# Designing a minibinder for an Imm1 family immunity protein

The target is an Imm1 family immunity protein from Allokutzneria.

Target sequence: MTSRVEAVLSAVLDNHMRYARSSEEITALVRQAVDVVHPDWPTLLYLWDRPCTSEEDDGEEGYPGHQLKVSTDPANGWGALHFITENPDAVQAWETLNPEPSDAAPELLFDAAADSVFGREAALPIETIRVAVTEFVATGQRPESVRWQPSMRV

Starting binder sequence: MSTKEEKVKVEADGKTVKVEVEIEVDGKIVNAILEFPFPGLDLDDLVSERVRAKYDPDTGIVAIQVTLYLKDGPPINAEASVQVPEDD

Predicted complex (target, then binder):
């Protein structure tokens, strides 16, 4: 099988950009994204053919048209995802959907600037979130292992 | 095809960031102000801004996200929701 994408995972963790290229590095960043709490900054993942950066004054052209946001509470075993893609005519955004929302699900950080959280219906068991994130870093596509709902938050 | 024009102004005082956004929605001008803590933001590091908006005509609410792209560091996202003015 010939890979058409020599992928670089760009991960924002605690407001710092990290890059991973090897499977070992990618596995380590996935564990950081899922199994470590990040209370002050959203965790953002990009999978692209090059590192995401605006260092060369390229602004948004230094990033792909998609983004996976990961929010977890490892101590209590919950997480939620927000996935965005940009089409020529519109931005499409999705959040994970738990068809049977749990009262035990904690508030999961969505946006630090707005101090906002995911809705309770977006929270899934953390192992389900880990599977979905692992799928994302393998495909660069919206994970199919979870249910999604449209999101008004872009 | 979208011909939306956005006007964005970003101010930072070393503790907070203020982003003023003007967008056109359904022929009307909508203004939003996003103000949030961000210690140490250097505006010389700011490369560009991107505005995304999603309008819900049933509620009259437009959801706005601003992304600030920085030379040194990850992008900054900020969100707000604004009610679109109604015509009489």
């Amino acid at each position: 099988m010939t890979s058409r994408v020599e992928a670089v995972l760009s991960a924002v963790l605690d407001n710092h950009m990290r890059y991973a290229r090897s499977s070992e590095e990618i596995t380590a960043l996935v564990r950081q994204a899922v199994d470590v709490v990040h209370p002050d900054w959203p965790t953002l993942l990009y999978l692209w053919d090059r590192p995401c950066t605006s260092e060369e004054d390229d602004g948004e052209e230094g990033y792909p048209g998609h983004q996976l946001k990961v929010s977890t509470d490892p101590a209590n075993g919950w997480g939620a995802l927000h996935f965005i893609t940009e089409n020529p005519d519109a931005v499409q955004a999705w959040e994970t959907l738990n068809p049977e929302p749990s009262d035990a699900a904690p508030e999961l950080l969505f946006d630090a600037a707005a101090d906002s959280v995911f809705g309770r219906e977006a929270a899934l068991p953390i192992e389900t979130i880990r599977v979905a994130v692992t799928e994302f870093v393998a495909t660069g596509q919206r994970p199919e292992s979870v249910r999604w709902q449209p999101s008004m938050r872009v | 095809m979208s011909t939306k024009e956005e006007k964005v102004k970003v101010e930072a005082d070393g503790k907070t960031v203020k982003v003023e956004v003007e967008i056109e929605v359904d022929g009307k001008i909508v203004n939003a102000i996003l103000e949030f803590p961000f210690p140490g933001l250097d505006l010389d590091d700011l490369v560009s801004e991107r505005v995304r908006a999603k309008y819900d005509p049933d509620t009259g609410i437009v959801a706005i996200q601003v992304t600030l792209y920085l030379k040194d560091g990850p992008p900054i996202n900020a969100e707000a929701s604004v009610q679109v003015p109604e015509d009489d």

Every structure here is computed, and every judgment of binding is a prediction drawn from those structures, with nothing measured.

## Arg50 and its neighbours on the binder's sheet

Arg50, on the binder's fourth strand, rests against the target's Glu60. Would you expect Arg50 to Lys to make a better or a worse binder?

A much worse one, by prediction. The lysine still lies against Glu60 and adds a salt bridge to the target's Glu86. Farther away, however, the binder's Pro74 loses the target's His16, and the binder's Glu79 loses both its contact with Ala114 and its hydrogen bond to Ser116. The local chemistry does not explain the drop, though those distant losses may contribute. The starting design remains the template, the best design so far, on which each candidate is built.

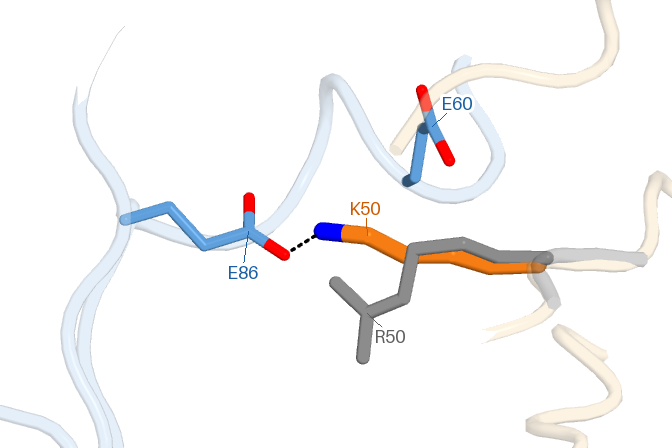
Arg50 to Lys beside the target's Glu60 and Glu86, with the old side chain in gray, the new one in orange and target residues in blue. Throughout, dashed lines are the polar contacts of just the one model drawn; a bond that most other predictions lack is treated as absent in the text.

The binder's Phe36, on the third strand, touches the target's Ala113. Its Arg52, on the fourth, forms a salt bridge with Glu86 and lies against Val91 and Val154. Is a candidate with Phe36 to Trp and Arg52 to Lys going to bind worse?

Yes, far worse in the prediction, which finds no reliable placement on the target. Tryptophan may be too bulky, or lysine may fail to match arginine's reach and broad charged tip. The pair does not tell us which matters.

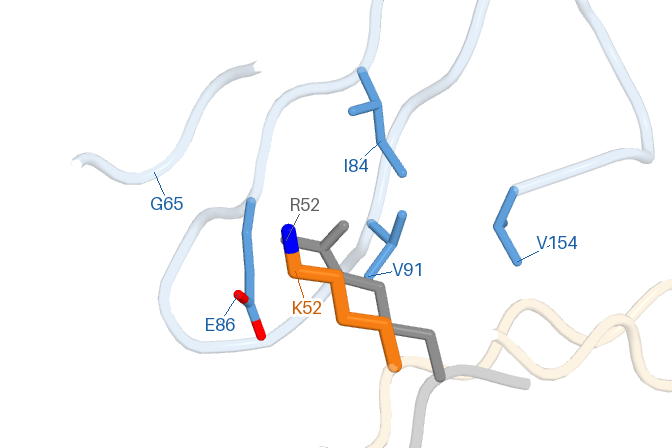
Arg52 to Lys, with the target's Ile84, Glu86, Val91 and Val154.

Ser48, also on the binder's fourth strand, only grazes the target's Gly59 and Glu60. Is the binder weaker than the template after Ser48 to Lys?

Yes, it is predicted to be much weaker, and its position on the target becomes uncertain. A positive charge looks attractive beside a glutamate, but there may be too little room for so long a side chain.

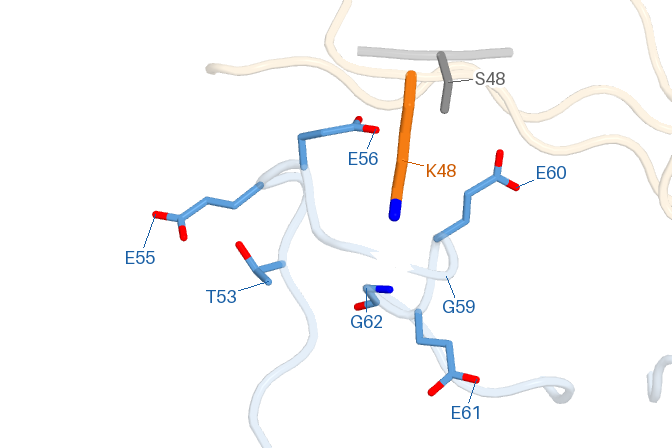
Ser48 to Lys, with the target's Gly59, Glu60 and nearby residues.

## The lightly touching positions

The binder's Leu70, on the fifth strand, brushes the target's Ser54, while Ala78, on the sixth, brushes Asp111 and Ala113. Gain, loss or no change from Leu70 to Phe with Ala78 to Trp?

A predicted loss, though a less severe one. Phe70 still hardly reaches Ser54, while Trp78 settles against Ala113. The backbone of the binder's Glu79 gains a hydrogen bond to the target's Asp111, but the binder's Arg52 loses touch with Val154. Perhaps the larger rings shift the binder, trading contact in one place for contact in another.

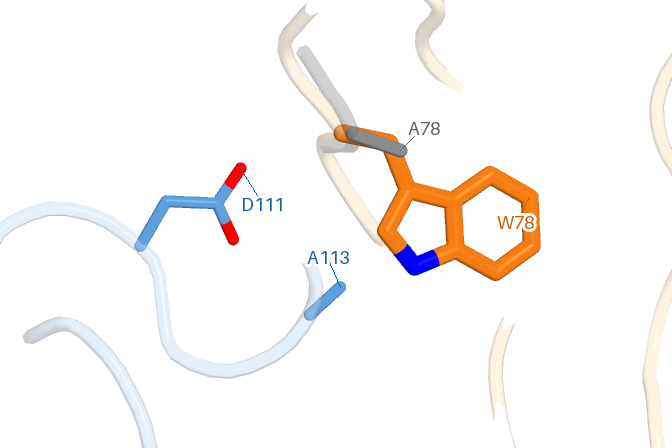
Ala78 to Trp, with the target's Asp111 and Ala113.

Return to the binder's Ser48 and its faint contact with the target's Gly59 and Glu60. Does Ser48 to Val give us a better or a worse binder?

The prediction is a far worse binder, with no dependable bound arrangement. Lysine and valine differ greatly, yet both are larger than serine and both lack its hydroxyl. The position probably needs small size, that hydroxyl, or both. A light contact need not mean spare room.

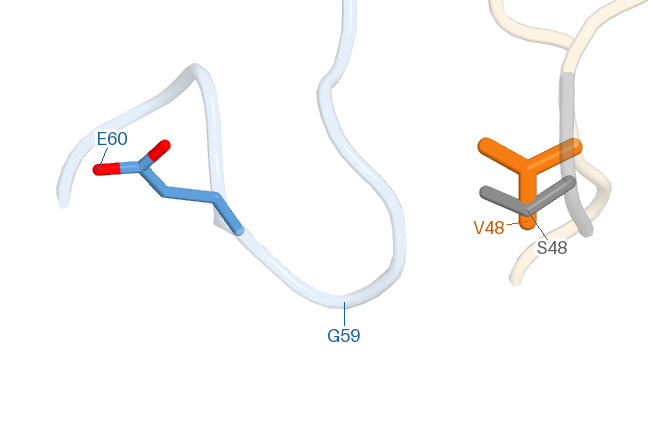
Ser48 to Val, with the target's Gly59 and Glu60.

## The end of the target's chain

Asp56 on the binder's fourth strand and Ala63 on its fifth each skim the target's Met152. Will a candidate with Asp56 to Gln and Ala63 to Val bind worse?

Yes, it is expected to bind far worse, and no convincing complex emerges. Both replacements add bulk near Met152, so crowding is plausible. One also removes a charge, and we cannot separate these effects.

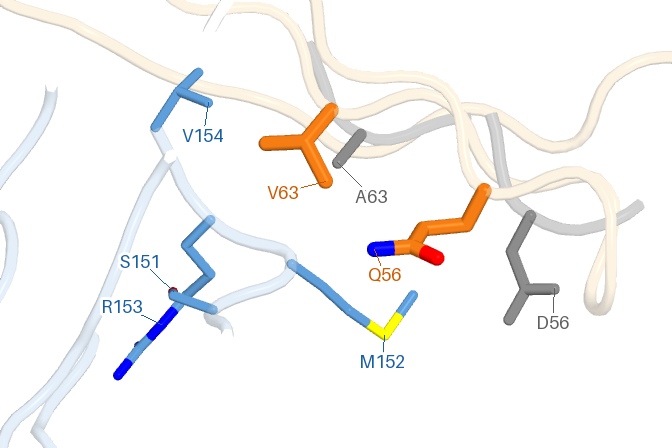
Ala63 to Val and Asp56 to Gln, with the target's Ser151, Met152, Arg153 and Val154.

Lys54, on the binder's fourth strand, lies along the target's Met152 and Val154 and forms a hydrogen bond to the backbone of Ser151. Does Lys54 to Met leave the binder weaker than the template?

Yes, much weaker as modelled. Methionine keeps the contacts with Met152 and Val154, but the hydrogen bond disappears. It resembles lysine's greasy stem without the charged amino group, which suggests that the tip matters and that nonpolar contact alone is not enough here.

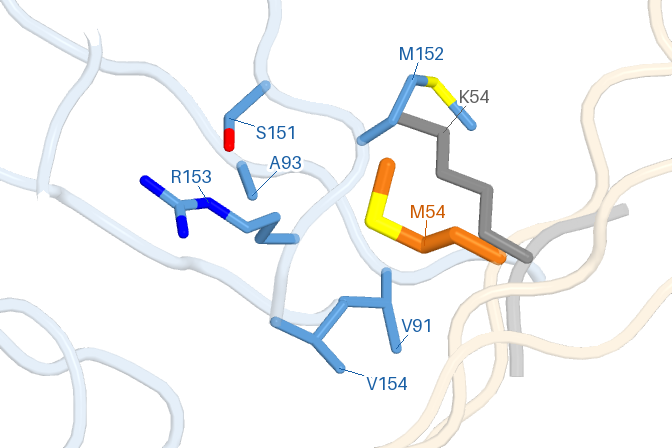
Lys54 to Met, with the target's Val91, Ala93 and Ser151 through Val154.

Keep in mind that link from the binder's Lys54 to the target's Ser151, and add the binder's Lys71, a loop residue in a salt bridge with the target's Asp57. Gain, loss or no change from Lys54 to His with Lys71 to Leu?

A large predicted loss, with no trustworthy placement of the binder. Histidine can donate a hydrogen bond, but it is shorter than lysine and usually neutral. Leucine cannot form a salt bridge at all. Either replacement could be responsible.

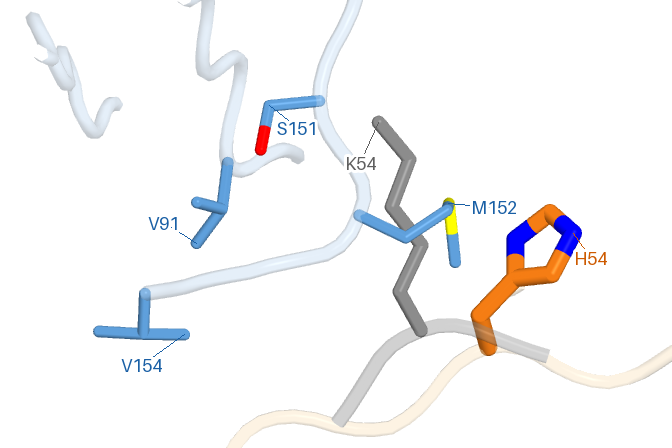
Lys54 to His, with the target's Val91, Ser151, Met152 and Val154.

## The target's Gln67 and its acidic loop and helix

Asn77, on the binder's sixth strand, sits at the edge of contact with the target's Leu44, Gln67, Asp111 and Ala113. Do you expect a better or a worse binder from Asn77 to Gln?

A better one, according to the prediction. Gln77 forms a hydrogen bond with the target's Gln67, and the backbone of the binder's Glu79 gains one to Asp111. Glutamine carries the same amide one carbon farther out, which probably lets it reach its partner. The backbone bond also appeared in the weaker Trp78 candidate, so it is no guarantee of improvement. This candidate becomes the template.

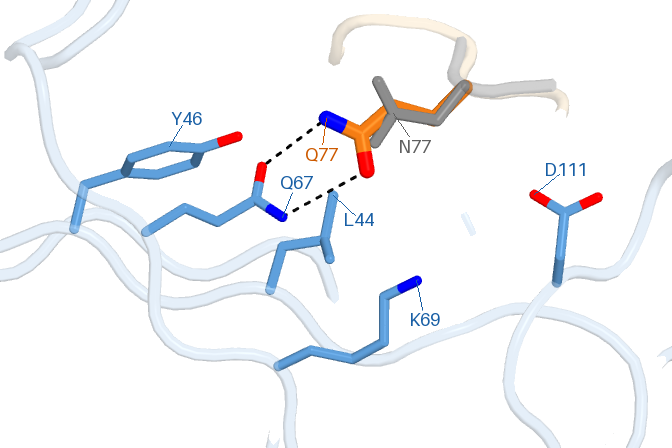
Asn77 to Gln, with the target's Leu44, Tyr46, Gln67, Lys69 and Asp111.

In this template the binder's Arg50 both touches the target's Glu60 and forms a salt bridge with it. Ile33, on the binder's third strand, has no lasting contact with the target. Is a candidate with Ile33 to Thr and Arg50 to Lys going to bind worse?

No, it is predicted to bind about equally. Thr33 makes no lasting contact either. Lys50 keeps the interactions with Glu60 and adds a salt bridge to Glu86, while the binder's Asp56 comes to rest against Met152. Lysine's earlier cost may therefore depend on the rest of the binder, although the contacts do not show how. Neither replacement is carried forward.

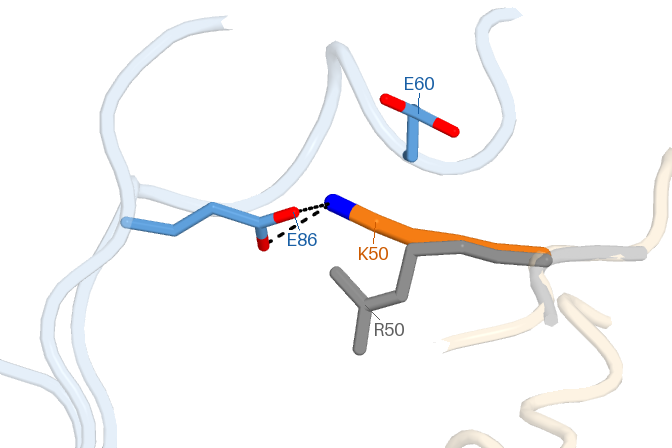
Arg50 to Lys, with the target's Glu60 and Glu86.

Tyr69, on the binder's fifth strand, lies over the target's Gly59, Glu60 and Tyr63. The binder's Lys71 now touches Glu55 as well as pairing with Asp57. Is the binder weaker than the template after Tyr69 to Arg and Lys71 to Glu?

Yes, the computed binding is far weaker, with no clear docking position. Glu71 would bring a negative charge up to acidic target residues, and Arg69 gives up an aromatic ring that covers the surface. Both are plausible costs.

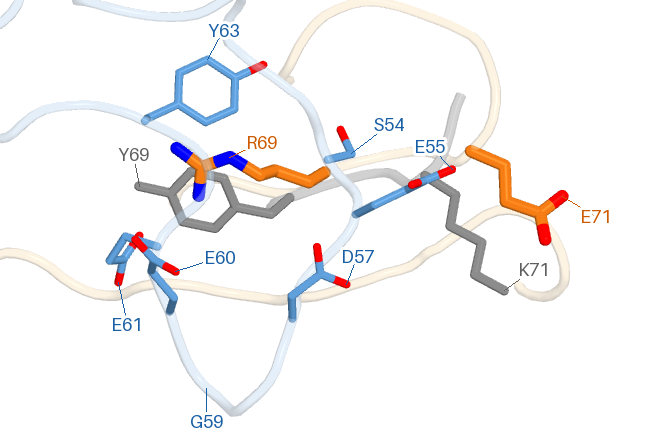
Tyr69 to Arg and Lys71 to Glu, with the target's Glu55, Asp57, Gly59, Glu60 and Tyr63.

The binder's Arg50 and Tyr69 both meet the target's Glu60, one with a salt bridge and the other with close packing. Gain, loss or no change from Arg50 to Glu with Tyr69 to Arg?

A large loss is predicted, and again the binder finds no reliable position. Glu50 would likely repel Glu60, and the new arginine does not appear to compensate. Because Arg69 has come each time with a charge reversal, its own effect is unknown.

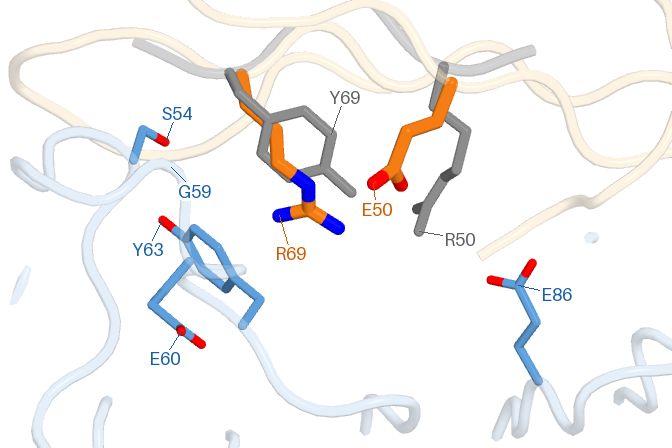
Tyr69 to Arg and Arg50 to Glu, with the target's Gly59, Glu60, Tyr63 and Glu86.

## Across the binder's sheet

Leu34, on the binder's third strand, makes no consistent contact with the target. Gln65, on the fifth, touches the target's Val154 and forms a hydrogen bond to its backbone. Would Leu34 to Arg with Gln65 to Met make a better or a worse binder?

A better binder, in the prediction. Arg34 reaches the target's Ala113 and Ala114, while Met65 keeps the contact with Val154 without the hydrogen bond. Arginine's length may extend the interface, and methionine may suit the nonpolar valine. Neither is tested alone, so the credit belongs to the pair, and both enter the template.

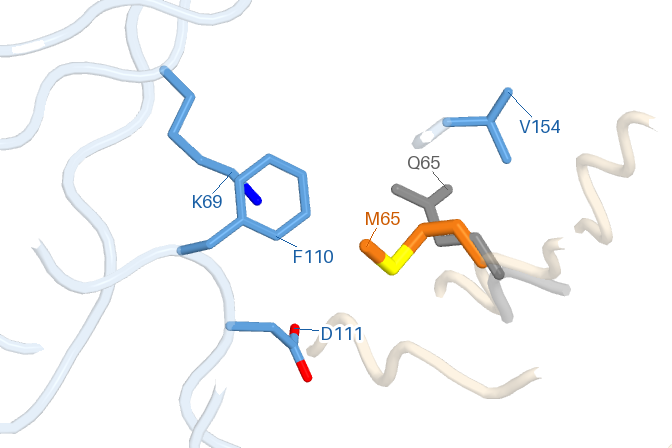
Gln65 to Met, with the target's Lys69, Phe110, Asp111 and Val154.

The binder's Leu70 has only a slight contact with the target's Ser54, while its Gln77 holds the hydrogen bond to Gln67. Will a candidate with Leu70 to Glu and Gln77 to Phe bind worse?

Yes, it is predicted to bind far worse, and the complex becomes uncertain. Phenylalanine cannot make that hydrogen bond. Glu70 adds a negative charge near an acidic stretch of the target and might also unsettle the binder's fold. The two effects cannot be told apart.

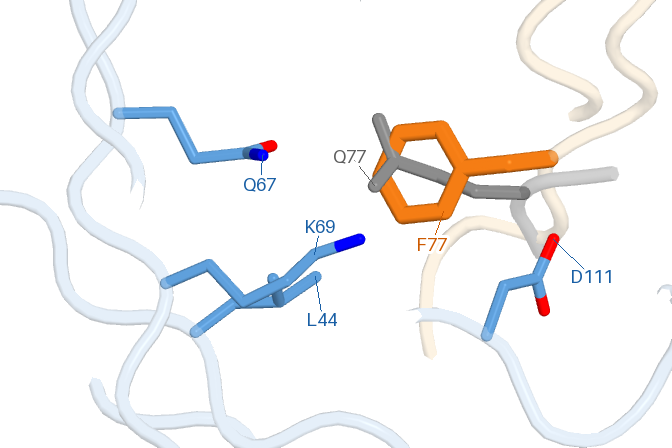
Gln77 to Phe, with the target's Leu44, Gln67, Lys69 and Asp111.

The binder's Arg50 now rests on the target's Glu60 and forms salt bridges with both Glu60 and Glu86. Is the binder weaker than the template after Arg50 to Lys alone?

No, it is predicted to bind about the same. Lysine reproduces those contacts, so positive charge seems to be the main need in this setting. Why the same replacement fared so poorly in the starting design remains unclear. The template keeps its arginine.

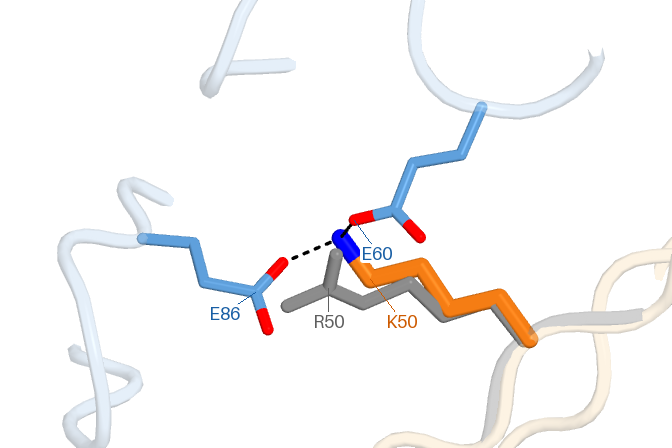
Arg50 to Lys, with the target's Glu60 and Glu86.

## The design and its interface

The best design carries Leu34 to Arg, Gln65 to Met and Asn77 to Gln. It is predicted to bind far better than the starting design, with a confidently modelled interface.

Its sequence is: MSTKEEKVKVEADGKTVKVEVEIEVDGKIVNAIREFPFPGLDLDDLVSERVRAKYDPDTGIVAIMVTLYLKDGPPIQAEASVQVPEDD

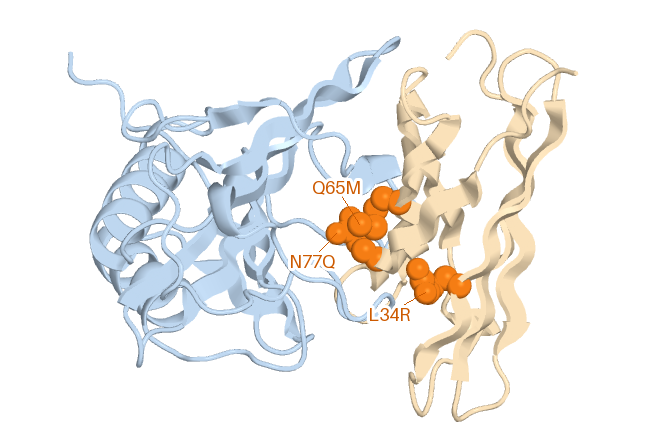
The whole final complex, with the target in pale blue, the binder in pale orange and the side chains that differ from the start as orange spheres.

So what does this target want from a binder? The predictions favor positive side chains facing its acidic residues: the binder's Arg50 against Glu60 and Glu86, Arg52 against Glu86, and Lys71 against Asp57. Arginine is the safer choice at position 50, since lysine matches it only in the later templates. At the end of the target's chain, they favor the binder's Lys54, which lies along Met152 and Val154 and bonds to the backbone of Ser151.

They also favor glutamine at binder position 77, long enough to reach the target's Gln67, and the pairing of Arg34 on the target's Ala113 and Ala114 with Met65 on Val154. The best design keeps the binder's Tyr69 over Gly59, Glu60 and Tyr63, and its Phe36 on Ala113. The binder's Phe38, Val47, Pro74 and Pro75 add nonpolar contact, and its Glu79 bonds to the target's Asp111, Ser116 and Arg153, though these five positions are never varied.

The predictions argue against enlarging the binder's Ser48 or removing the charged tip of Lys54. With less certainty, because the replacements come in pairs, they also discourage negative charge at binder positions 50, 70 and 71, added bulk at 56 and 63, and larger aromatic side chains at 36, 70, 77 and 78.